# Design review: an antibody Fv against tail assembly protein

Target, tail assembly protein: MIVTVQHLHTVPTWTTRQGYCHGRAREFFRRHGLDWMAFLQNGIEADLLIATGDALALKLVEHARQEVADGR

Starting Fv (heavy chain H: and light chain L:, each numbered sequentially): VH: QVQLVQSGAEVKKPGASVKVSCKASGYTFTSDVINWVRQAPRQGLEWMGMILPKMNYHYYAQKFKDRVTMTRDTSTSTVYMELSSLRSEDTAVYYCARRWSSIWYIRIDYWGQGTLVTVSS VL: DIVMTQTPLSLSVTPGQPASISCRSSESLLPELGKNRLYWYLHKPGQPPQLLIYLASNRFSGVPDRFSGSGSGTDFTLKISRVEAEDVGVYYCMQLLEMPYTFGGGTKVEIK

Computed backbone of the complex, before any changes:
């Protein structure tokens, strides 16, 4: 399953805003050796996000699964 | 029944390299992360890094980053950990261990039997 | 890196008596969403480490109910309600919140 930048923008947070900050997400990708530019262009395999074990990455994967199931 | 079977004990000289294998069975090999953990004599457990075989994705602890390489062979369900430029303080038992994860649950649950690597002059 | 501190360094326990092991982390192990990323292992001589408790309080498959974990944030406890001979070994806490994953220094449990 591919997690896209649209999923990143729409993931629910504990605020009234949706989405994760690009700056924090880019730093996360750098820290884990994940290709940020490739993600922006093509998305990323959910298994790579799960492999990091990061709680926010796992929440993003959960959100992406629901969006894909809903045809988004 | 998840099982991780490692290669046998090795004796190496300082400056050499060692490559330890870990053959997985009883689960979908490519789906879960494999960690490498070592224990030197009379010391605690030390995490070295991990590999996700499906994506050939790896992350190394900074201490080992310049000397460790983790690889896999999906046709034999085997991961490898290679440690180069060996020193006497690299004498340890080396373990592979599976990290199982779902969105809500994560754990390192099953371990290989361990591989003793002895580095002596 | 998250530093994990265990106390005591060793325990000598009369069979059938309780034991308690403390683990403290340098940072909270409770993620913004989810459960505390704290784990307990038993390492017996000649065997690989075995998982006892995952996510602070969940017993792994096959682990006797005399083992229990508790705590949240930075302070965690493993309890053995009645220590048996097979429980001898070194107990480690471990965090899986962020890489590099780190272990506590270990607590040796012996029968006296």
């Amino acid at each position: 399953m591919i997690v896209t930048v649209q999923h990143l923008h729409t993931v629910p947070t504990w605020t009234t805003r949706q989405g994760y900050c690009h700056g924090r997400a880019r730093e996360f990708f750098r820290r884990h050796g994940l290709d940020w530019m490739a993600f922006l262009q093509n998305g990323i395999e959910a298994d790579l996000l799960i492999a990091t074990g990061d709680a926010l990455a796992l929440k993003l994967v959960e959100h992406a699964r629901q969006e894909v199931a809903d045809g988004r | 029944q998840v099982q991780l079977v490692q290669s046998g004990a090795e004796v190496k000289k300082p400056g050499a390299s060692v490559k330890v294998s870990c053959k997985a069975s009883g689960y979908t090999f490519t789906s879960d992360v494999i960690n490498w953990v070592r224990q030197a004599p009379r010391q605690g457990l030390e995490w070295m890094g991990m590999i996700l075989p499906k994506m050939n994705y790896h992350y190394y602890a900074q201490k080992f980053k310049d000397r460790v390489t983790m690889t896999r062979d999906t046709s034999t369900s085997t991961v490898y950990m290679e440690l180069s430029s060996l020193r006497s303080e690299d004498t340890a038992v080396y373990y592979c261990a599976r990290r199982w994860s779902s969105i809500w649950y994560i754990r390192i649950d099953y371990w290989g039997q361990g591989t003793l690597v002895t580095v002596s002059s | 890196d998250i530093v994990m501190t265990q106390t005591p360094l060793s325990l000598s326990v009369t069979p059938g008596q309780p034991a308690s092991i403390s683990c403290r982390s340098s940072e909270s192990l409770l993620p913004e969403l989810g459960k505390n990323r704290l784990y307990w292992y038993l390492h017996k001589p000649g065997q690989p480490p075995q998982l006892l408790i995952y996510l602070a309080s969940n017993r792994f498959s096959g682990v006797p109910d005399r083992f229990s974990g508790s705590g949240s944030g930075t302070d965690f406890t493993l309890k053995i309600s009645r220590v048996e001979a097979e429980d001898v070994g070194v107990y480690y806490c471990m965090q899986l919140l962020e890489m590099p994953y780190t272990f506590g220094g270990g607590t040796k449990v012996e029968i006296k």

All structures and binding outcomes here were predicted, not measured.

## Design 1

H:Y59->Q/L:E32->M replaced a tyrosine resting on target H32 and a glutamate lying against target W14 and L56. Following these swaps, predicted binding was greatly reduced, and the starting Fv remained the incumbent. No reliable pose emerged, and neither swap could be blamed individually.

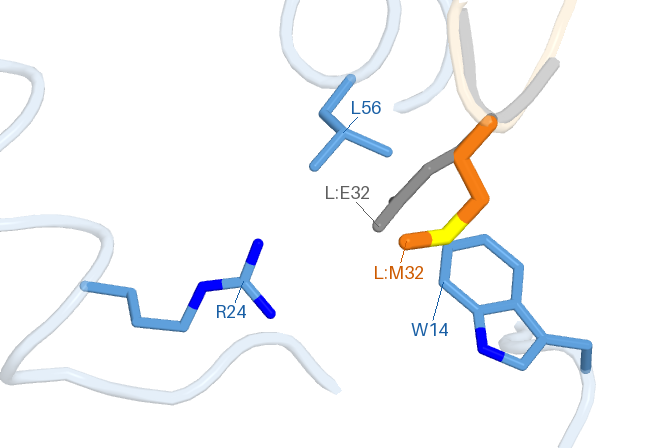
L:E32->M overlaid on the earlier pose, with the old side chain gray, the new one orange and target W14, R24 and L56 blue. These views use one predicted model apiece and draw its polar contacts as dashes; the text counts only contacts that most of the models share.

## Design 2

H:R99->D/H:S101->Y changed two CDR-H3 residues. The arginine had hydrogen-bonded to the backbone of target I50 and A51 and packed against A51, while the serine had only grazed I50. Predicted affinity fell far below the incumbent's. The complex could not be modelled with confidence. Aspartate's inability to donate those hydrogen bonds was one possible cause.

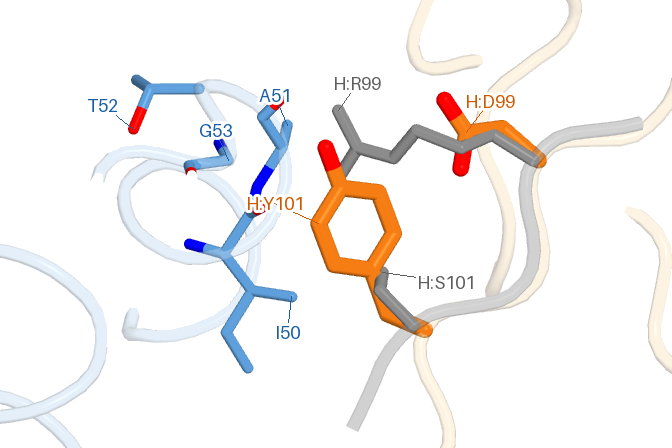
H:R99->D/H:S101->Y overlaid on the earlier pose, near target I50, A51, T52 and G53.

## Design 3

H:S101->F/L:E32->S enlarged the serine beside target I50 and shortened the glutamate on target W14 and L56. According to the prediction, this variant bound worse than the incumbent. Its pose was uncertain, so the contacts offered no explanation.

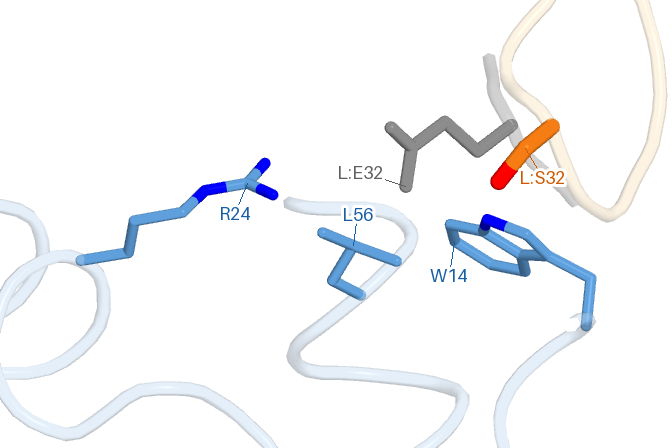
L:E32->S overlaid on the earlier pose, near target W14, R24 and L56.

## Design 4

H:W104->Y exchanged a CDR-H3 aromatic that lay against target E62. The model indicated improved binding, and this design became the incumbent. Tyrosine kept the packing and added a hydrogen bond to E62. Its hydroxyl, a good partner for a carboxylate, probably accounted for the gain.

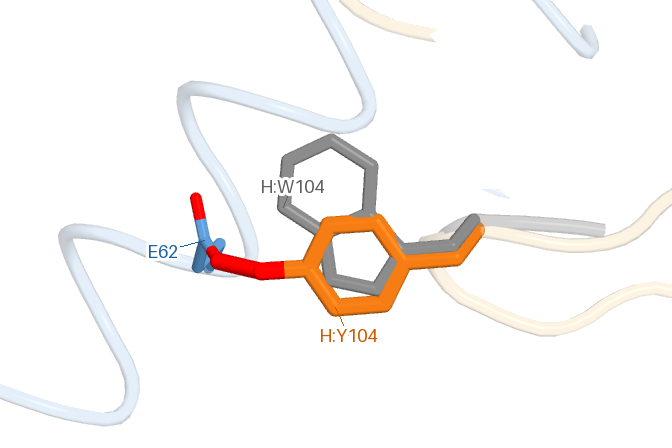
H:W104->Y beside target E62.

## Design 5

L:E32->R reversed the charge of the CDR-L1 residue touching target W14 and L56. Following the swap, predicted binding was reduced, and the incumbent stood. The Fv adopted a different pose, with the arginine hydrogen-bonded to target H32 and the backbone of A51. These bonds apparently did not make up for the arrangement they displaced.

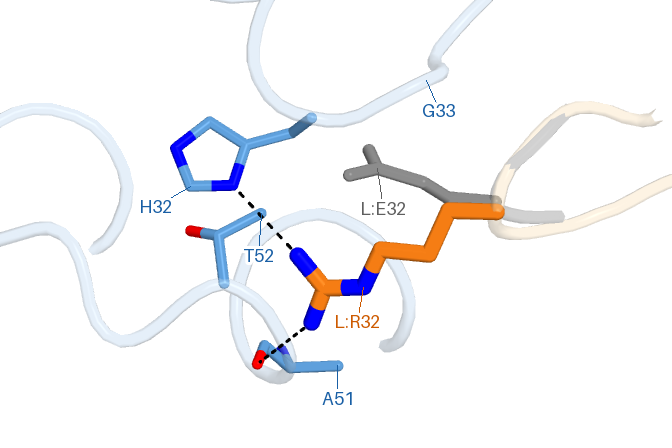
L:E32->R near target H32, G33, A51 and T52, with the old binder overlaid on the new pose.

## Design 6

H:M55->H replaced a CDR-H2 methionine in contact with target E45 and L48. Relative to the incumbent, computed affinity increased, and the swap was carried forward with H:Y104. Histidine kept both partners. Nearby, H:L52 gained contact with target L48, while H:K54 lost its packing on target D47. A compact polar ring may have better suited this border between acidic and hydrophobic residues.

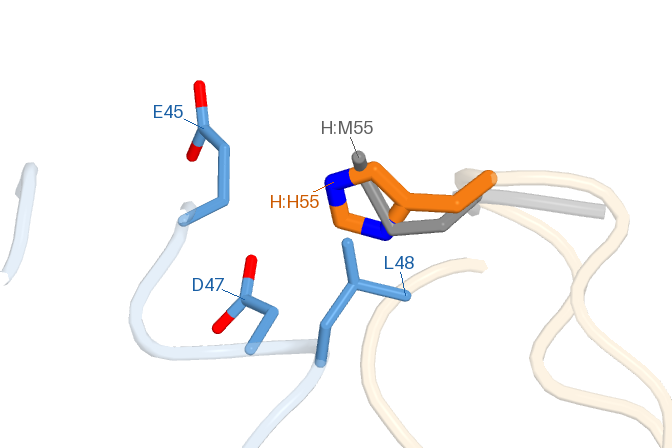
H:M55->H among target E45, D47 and L48.

## Design 7

H:R99->G/L:R37->Q removed two arginines that hydrogen-bonded to the target backbone, the first at I50 and A51 and the second at G53. The variant was predicted to bind far worse than the incumbent. It had no dependable pose. Losing backbone anchors was a plausible cause, although the two swaps could not be weighed separately.

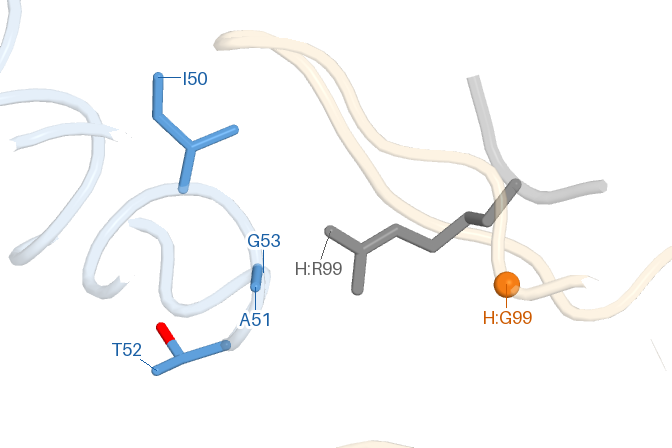
H:R99->G near target I50, A51, T52 and G53.

## Design 8

L:R37->I changed only the arginine bonded to the backbone of target G53. The model reported severely impaired binding, and the swap was dropped. The Fv could not be placed reliably. Isoleucine's shorter side chain offered no hydrogen-bond donor, suggesting that this target loop needed a polar partner with reach.

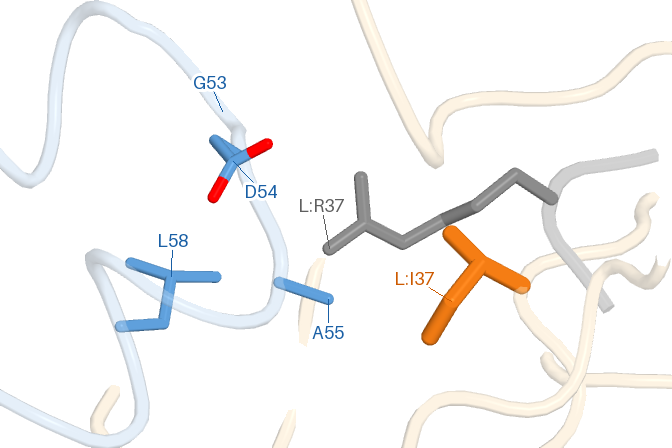
L:R37->I near target G53, D54, A55 and L58.

## Design 9

H:Y57->F removed the hydroxyl from a CDR-H2 tyrosine that hydrogen-bonded to the backbone of target H32 and sat against target L34, L48 and A51. After the swap, modelled binding was weaker, so tyrosine stayed. Phenylalanine preserved the hydrophobic contacts but lost the hydrogen bond, which probably mattered in this background.

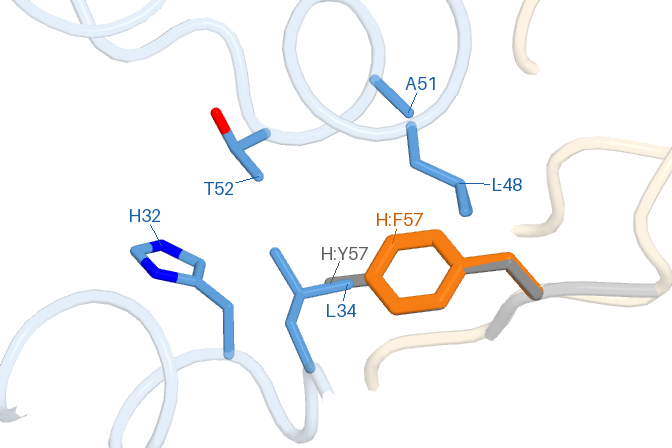
H:Y57->F among target H32, L34, L48 and A51.

## Design 10

H:Y57->R put a flexible, charged side chain in place of that same ring on target L34, L48 and A51. Predicted affinity decreased sharply from the incumbent's. No convincing pose was found. Since phenylalanine had cost less, this hydrophobic patch seemed to prefer an aromatic ring to a charge.

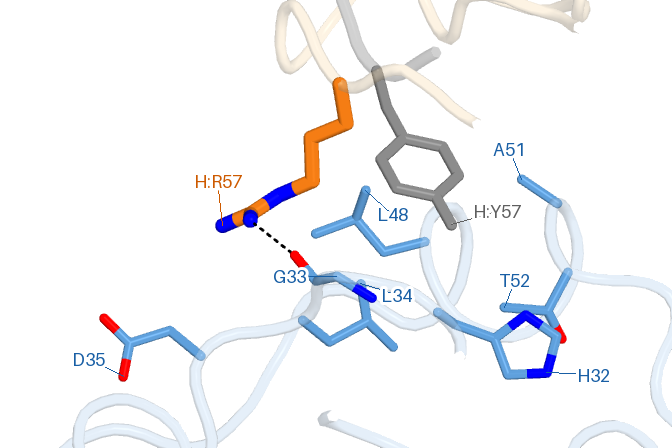
H:Y57->R near target H32, L34, L48 and A51.

## Design 11

H:R99->E/L:E32->D reversed the charge facing the backbone of target I50 and A51 and shortened the residue on target W14 and L56. By the prediction, the variant bound far worse than the incumbent. Neither new residue held a consistent contact. H:M50, H:L52 and H:Y104 also lost their packing on target A51, D47 and E62, respectively, although L:L33 reached E62. The pair appeared to loosen much of the interface.

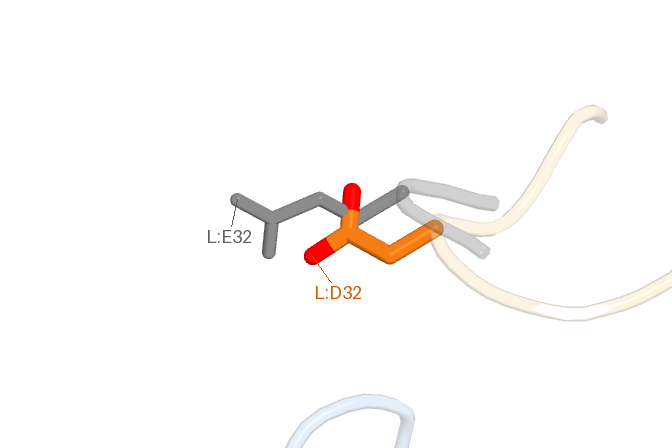
L:E32->D with the old binder overlaid on the new pose and no target residue close enough to draw.

## Design 12

L:P31->W replaced a CDR-L1 proline resting on target A55. Modelling gave strongly impaired binding, and the incumbent held. Tryptophan touched target A55 and L58, and L:E32 gained a salt bridge to target K59. However, L:L33 lost K59 and H:L52 lost target L48. The bulky ring may have disturbed the fit beyond its own site.

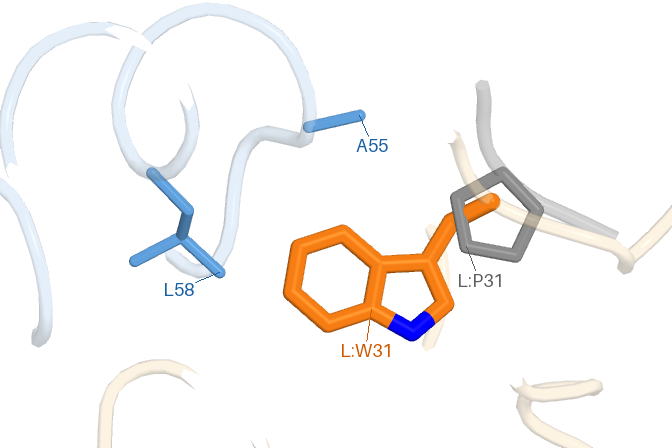
L:P31->W beside target A55 and L58, with the old binder overlaid on the new pose.

## Design 13

H:L52->M/H:R99->V altered the leucine against target D47, L48 and A51 and the arginine bonded to the neighbouring target backbone. Following these swaps, computed binding was greatly reduced, and neither was kept. The pose was unresolved. Valine could not supply arginine's hydrogen bonds, but methionine may also have contributed.

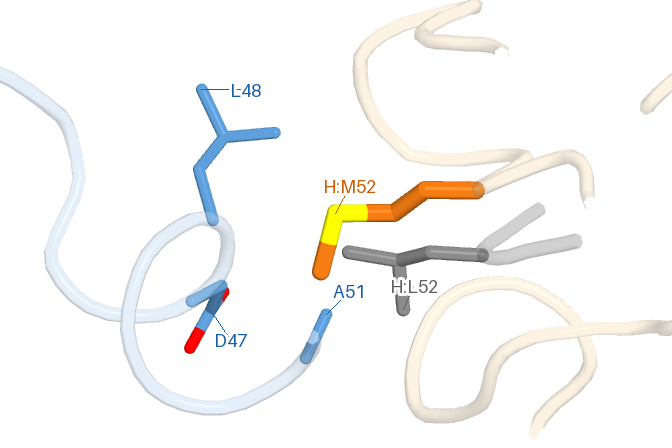
H:L52->M near target D47, L48 and A51.

## Design 14

L:R37->V put a small branched residue where arginine had reached the backbone of target G53. Against the incumbent, expected affinity dropped steeply. As with isoleucine, no trustworthy pose resulted, supporting the inference that a short hydrophobic side chain could not replace this polar link.

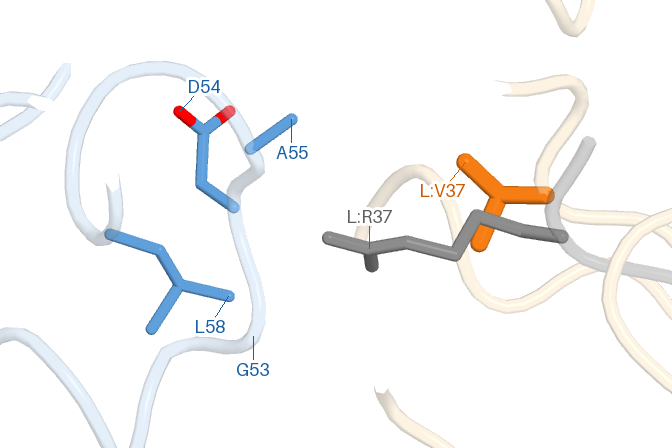
L:R37->V near target G53, D54, A55 and L58.

## Design 15

H:L52->W enlarged the leucine lying on target D47, L48 and A51. The prediction had this variant binding far worse than the incumbent. Its placement was uncertain, but there was probably too little room for an indole against this target helix.

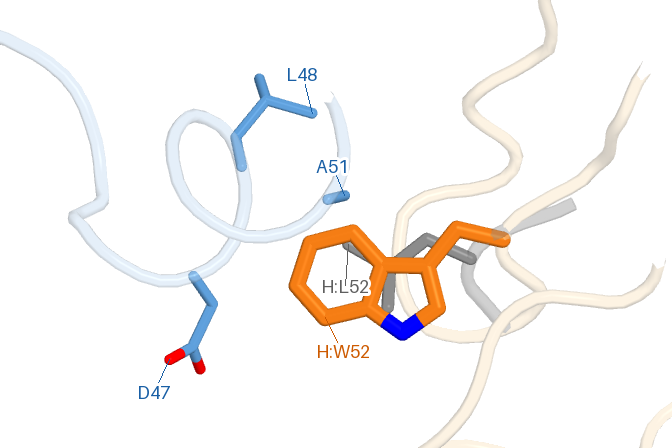
H:L52->W near target D47, L48 and A51.

## Design 16

H:S101->Y/L:P31->D replaced the serine that skimmed target I50 and the proline on target A55. The model returned improved binding, and both swaps joined the incumbent. H:Y101 packed against target I50 and L58 and hydrogen-bonded to E62, while L:D31 stayed on A55.

H:Y104 gained target L58 and K59 but lost its hydrogen bond to E62. L:L33 gained target A55, and H:I103 left target E62 and R65. The new tyrosine plausibly filled space that serine had left open, although neither swap was tested alone. Its presence here also pointed to H:R99->D as the likelier liability in design 2.

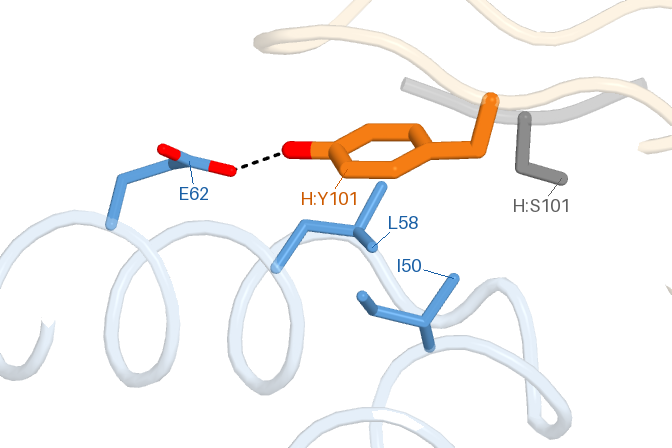
H:S101->Y among target I50, L58 and E62.

## Design 17

L:L33->D placed a carboxylate where leucine had rested on target A55 and K59. With this swap, predicted binding was reduced, so leucine was retained. Aspartate made no lasting contact despite the nearby lysine. H:Y104 lost target L58, K59 and E62, while H:I103 regained E62. Leucine's nonpolar packing probably helped seat both loops against this helix.

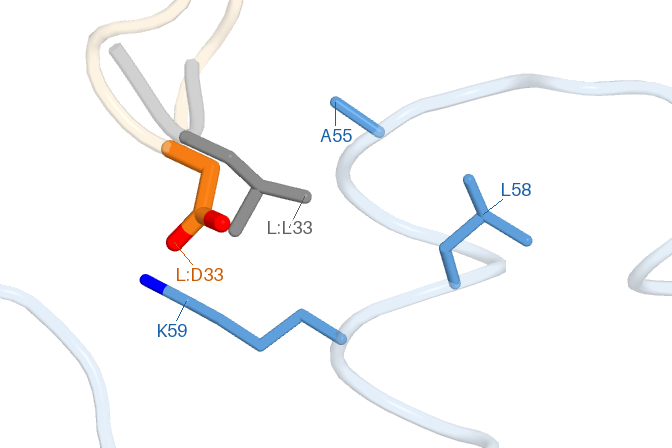
L:L33->D near target A55, L58 and K59.

## Design 18

H:Y57->F again removed the hydroxyl bonded to the backbone of target H32, now with H:Y101 and L:D31 present. Predicted affinity was roughly maintained, and the incumbent was unchanged. Phenylalanine lost the hydrogen bond but packed against target H32 as well as L34, L48 and A51. That added contact, or support from the swaps made since design 9, may have offset the loss.

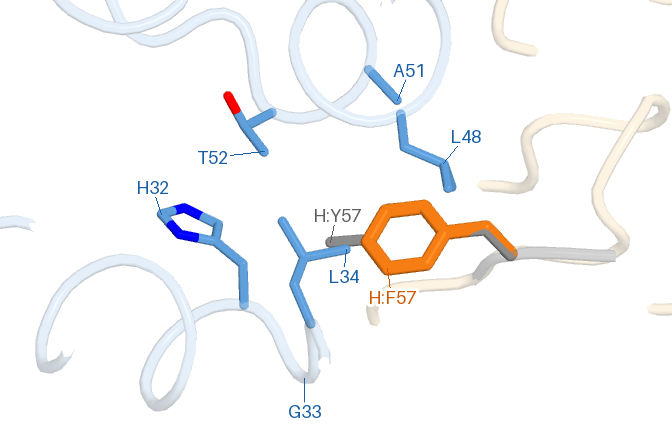
H:Y57->F among target H32, G33, L34, L48 and A51.

## What the predictions favored

Design 16 was the best overall. It carried H:M55->H/H:S101->Y/H:W104->Y/L:P31->D and was predicted to bind far better than the starting Fv.

Final Fv: VH: QVQLVQSGAEVKKPGASVKVSCKASGYTFTSDVINWVRQAPRQGLEWMGMILPKHNYHYYAQKFKDRVTMTRDTSTSTVYMELSSLRSEDTAVYYCARRWYSIYYIRIDYWGQGTLVTVSS VL: DIVMTQTPLSLSVTPGQPASISCRSSESLLDELGKNRLYWYLHKPGQPPQLLIYLASNRFSGVPDRFSGSGSGTDFTLKISRVEAEDVGVYYCMQLLEMPYTFGGGTKVEIK

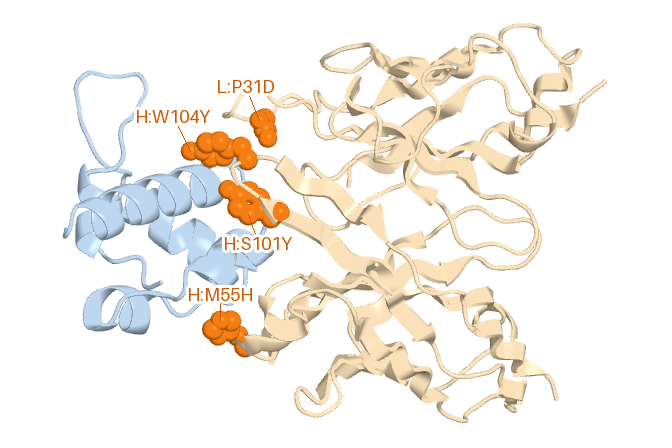
The final complex, with the target pale blue, the binder pale orange and side chains differing from the start as orange spheres.

At the target backbone from I50 to G53, the predictions favored long hydrogen-bond donors, supplied by H:R99 and L:R37. Single swaps supported this for L:R37. Every replacement of H:R99 also fared far worse, but always alongside another swap.

Around target L34, L48 and A51, they favored a moderately sized hydrophobic residue at H:L52 and an aromatic ring at H:Y57, whose hydroxyl helped in one background and was dispensable in another. Histidine at H:H55 suited the edge by target E45. Along the target helix from A55 to E62, the preferred combination was leucine at L:L33 with the tyrosines H:Y101 and H:Y104, which offered both packing surface and hydroxyls.

The predictions disfavored tryptophan in place of H:L52 or L:P31, arginine at H:Y57 or L:E32, aspartate at L:L33, and short hydrophobic residues at L:R37. Overall, they favored keeping the backbone-binding arginines and the snug nonpolar contacts, with aromatic bulk added only where there appeared to be room.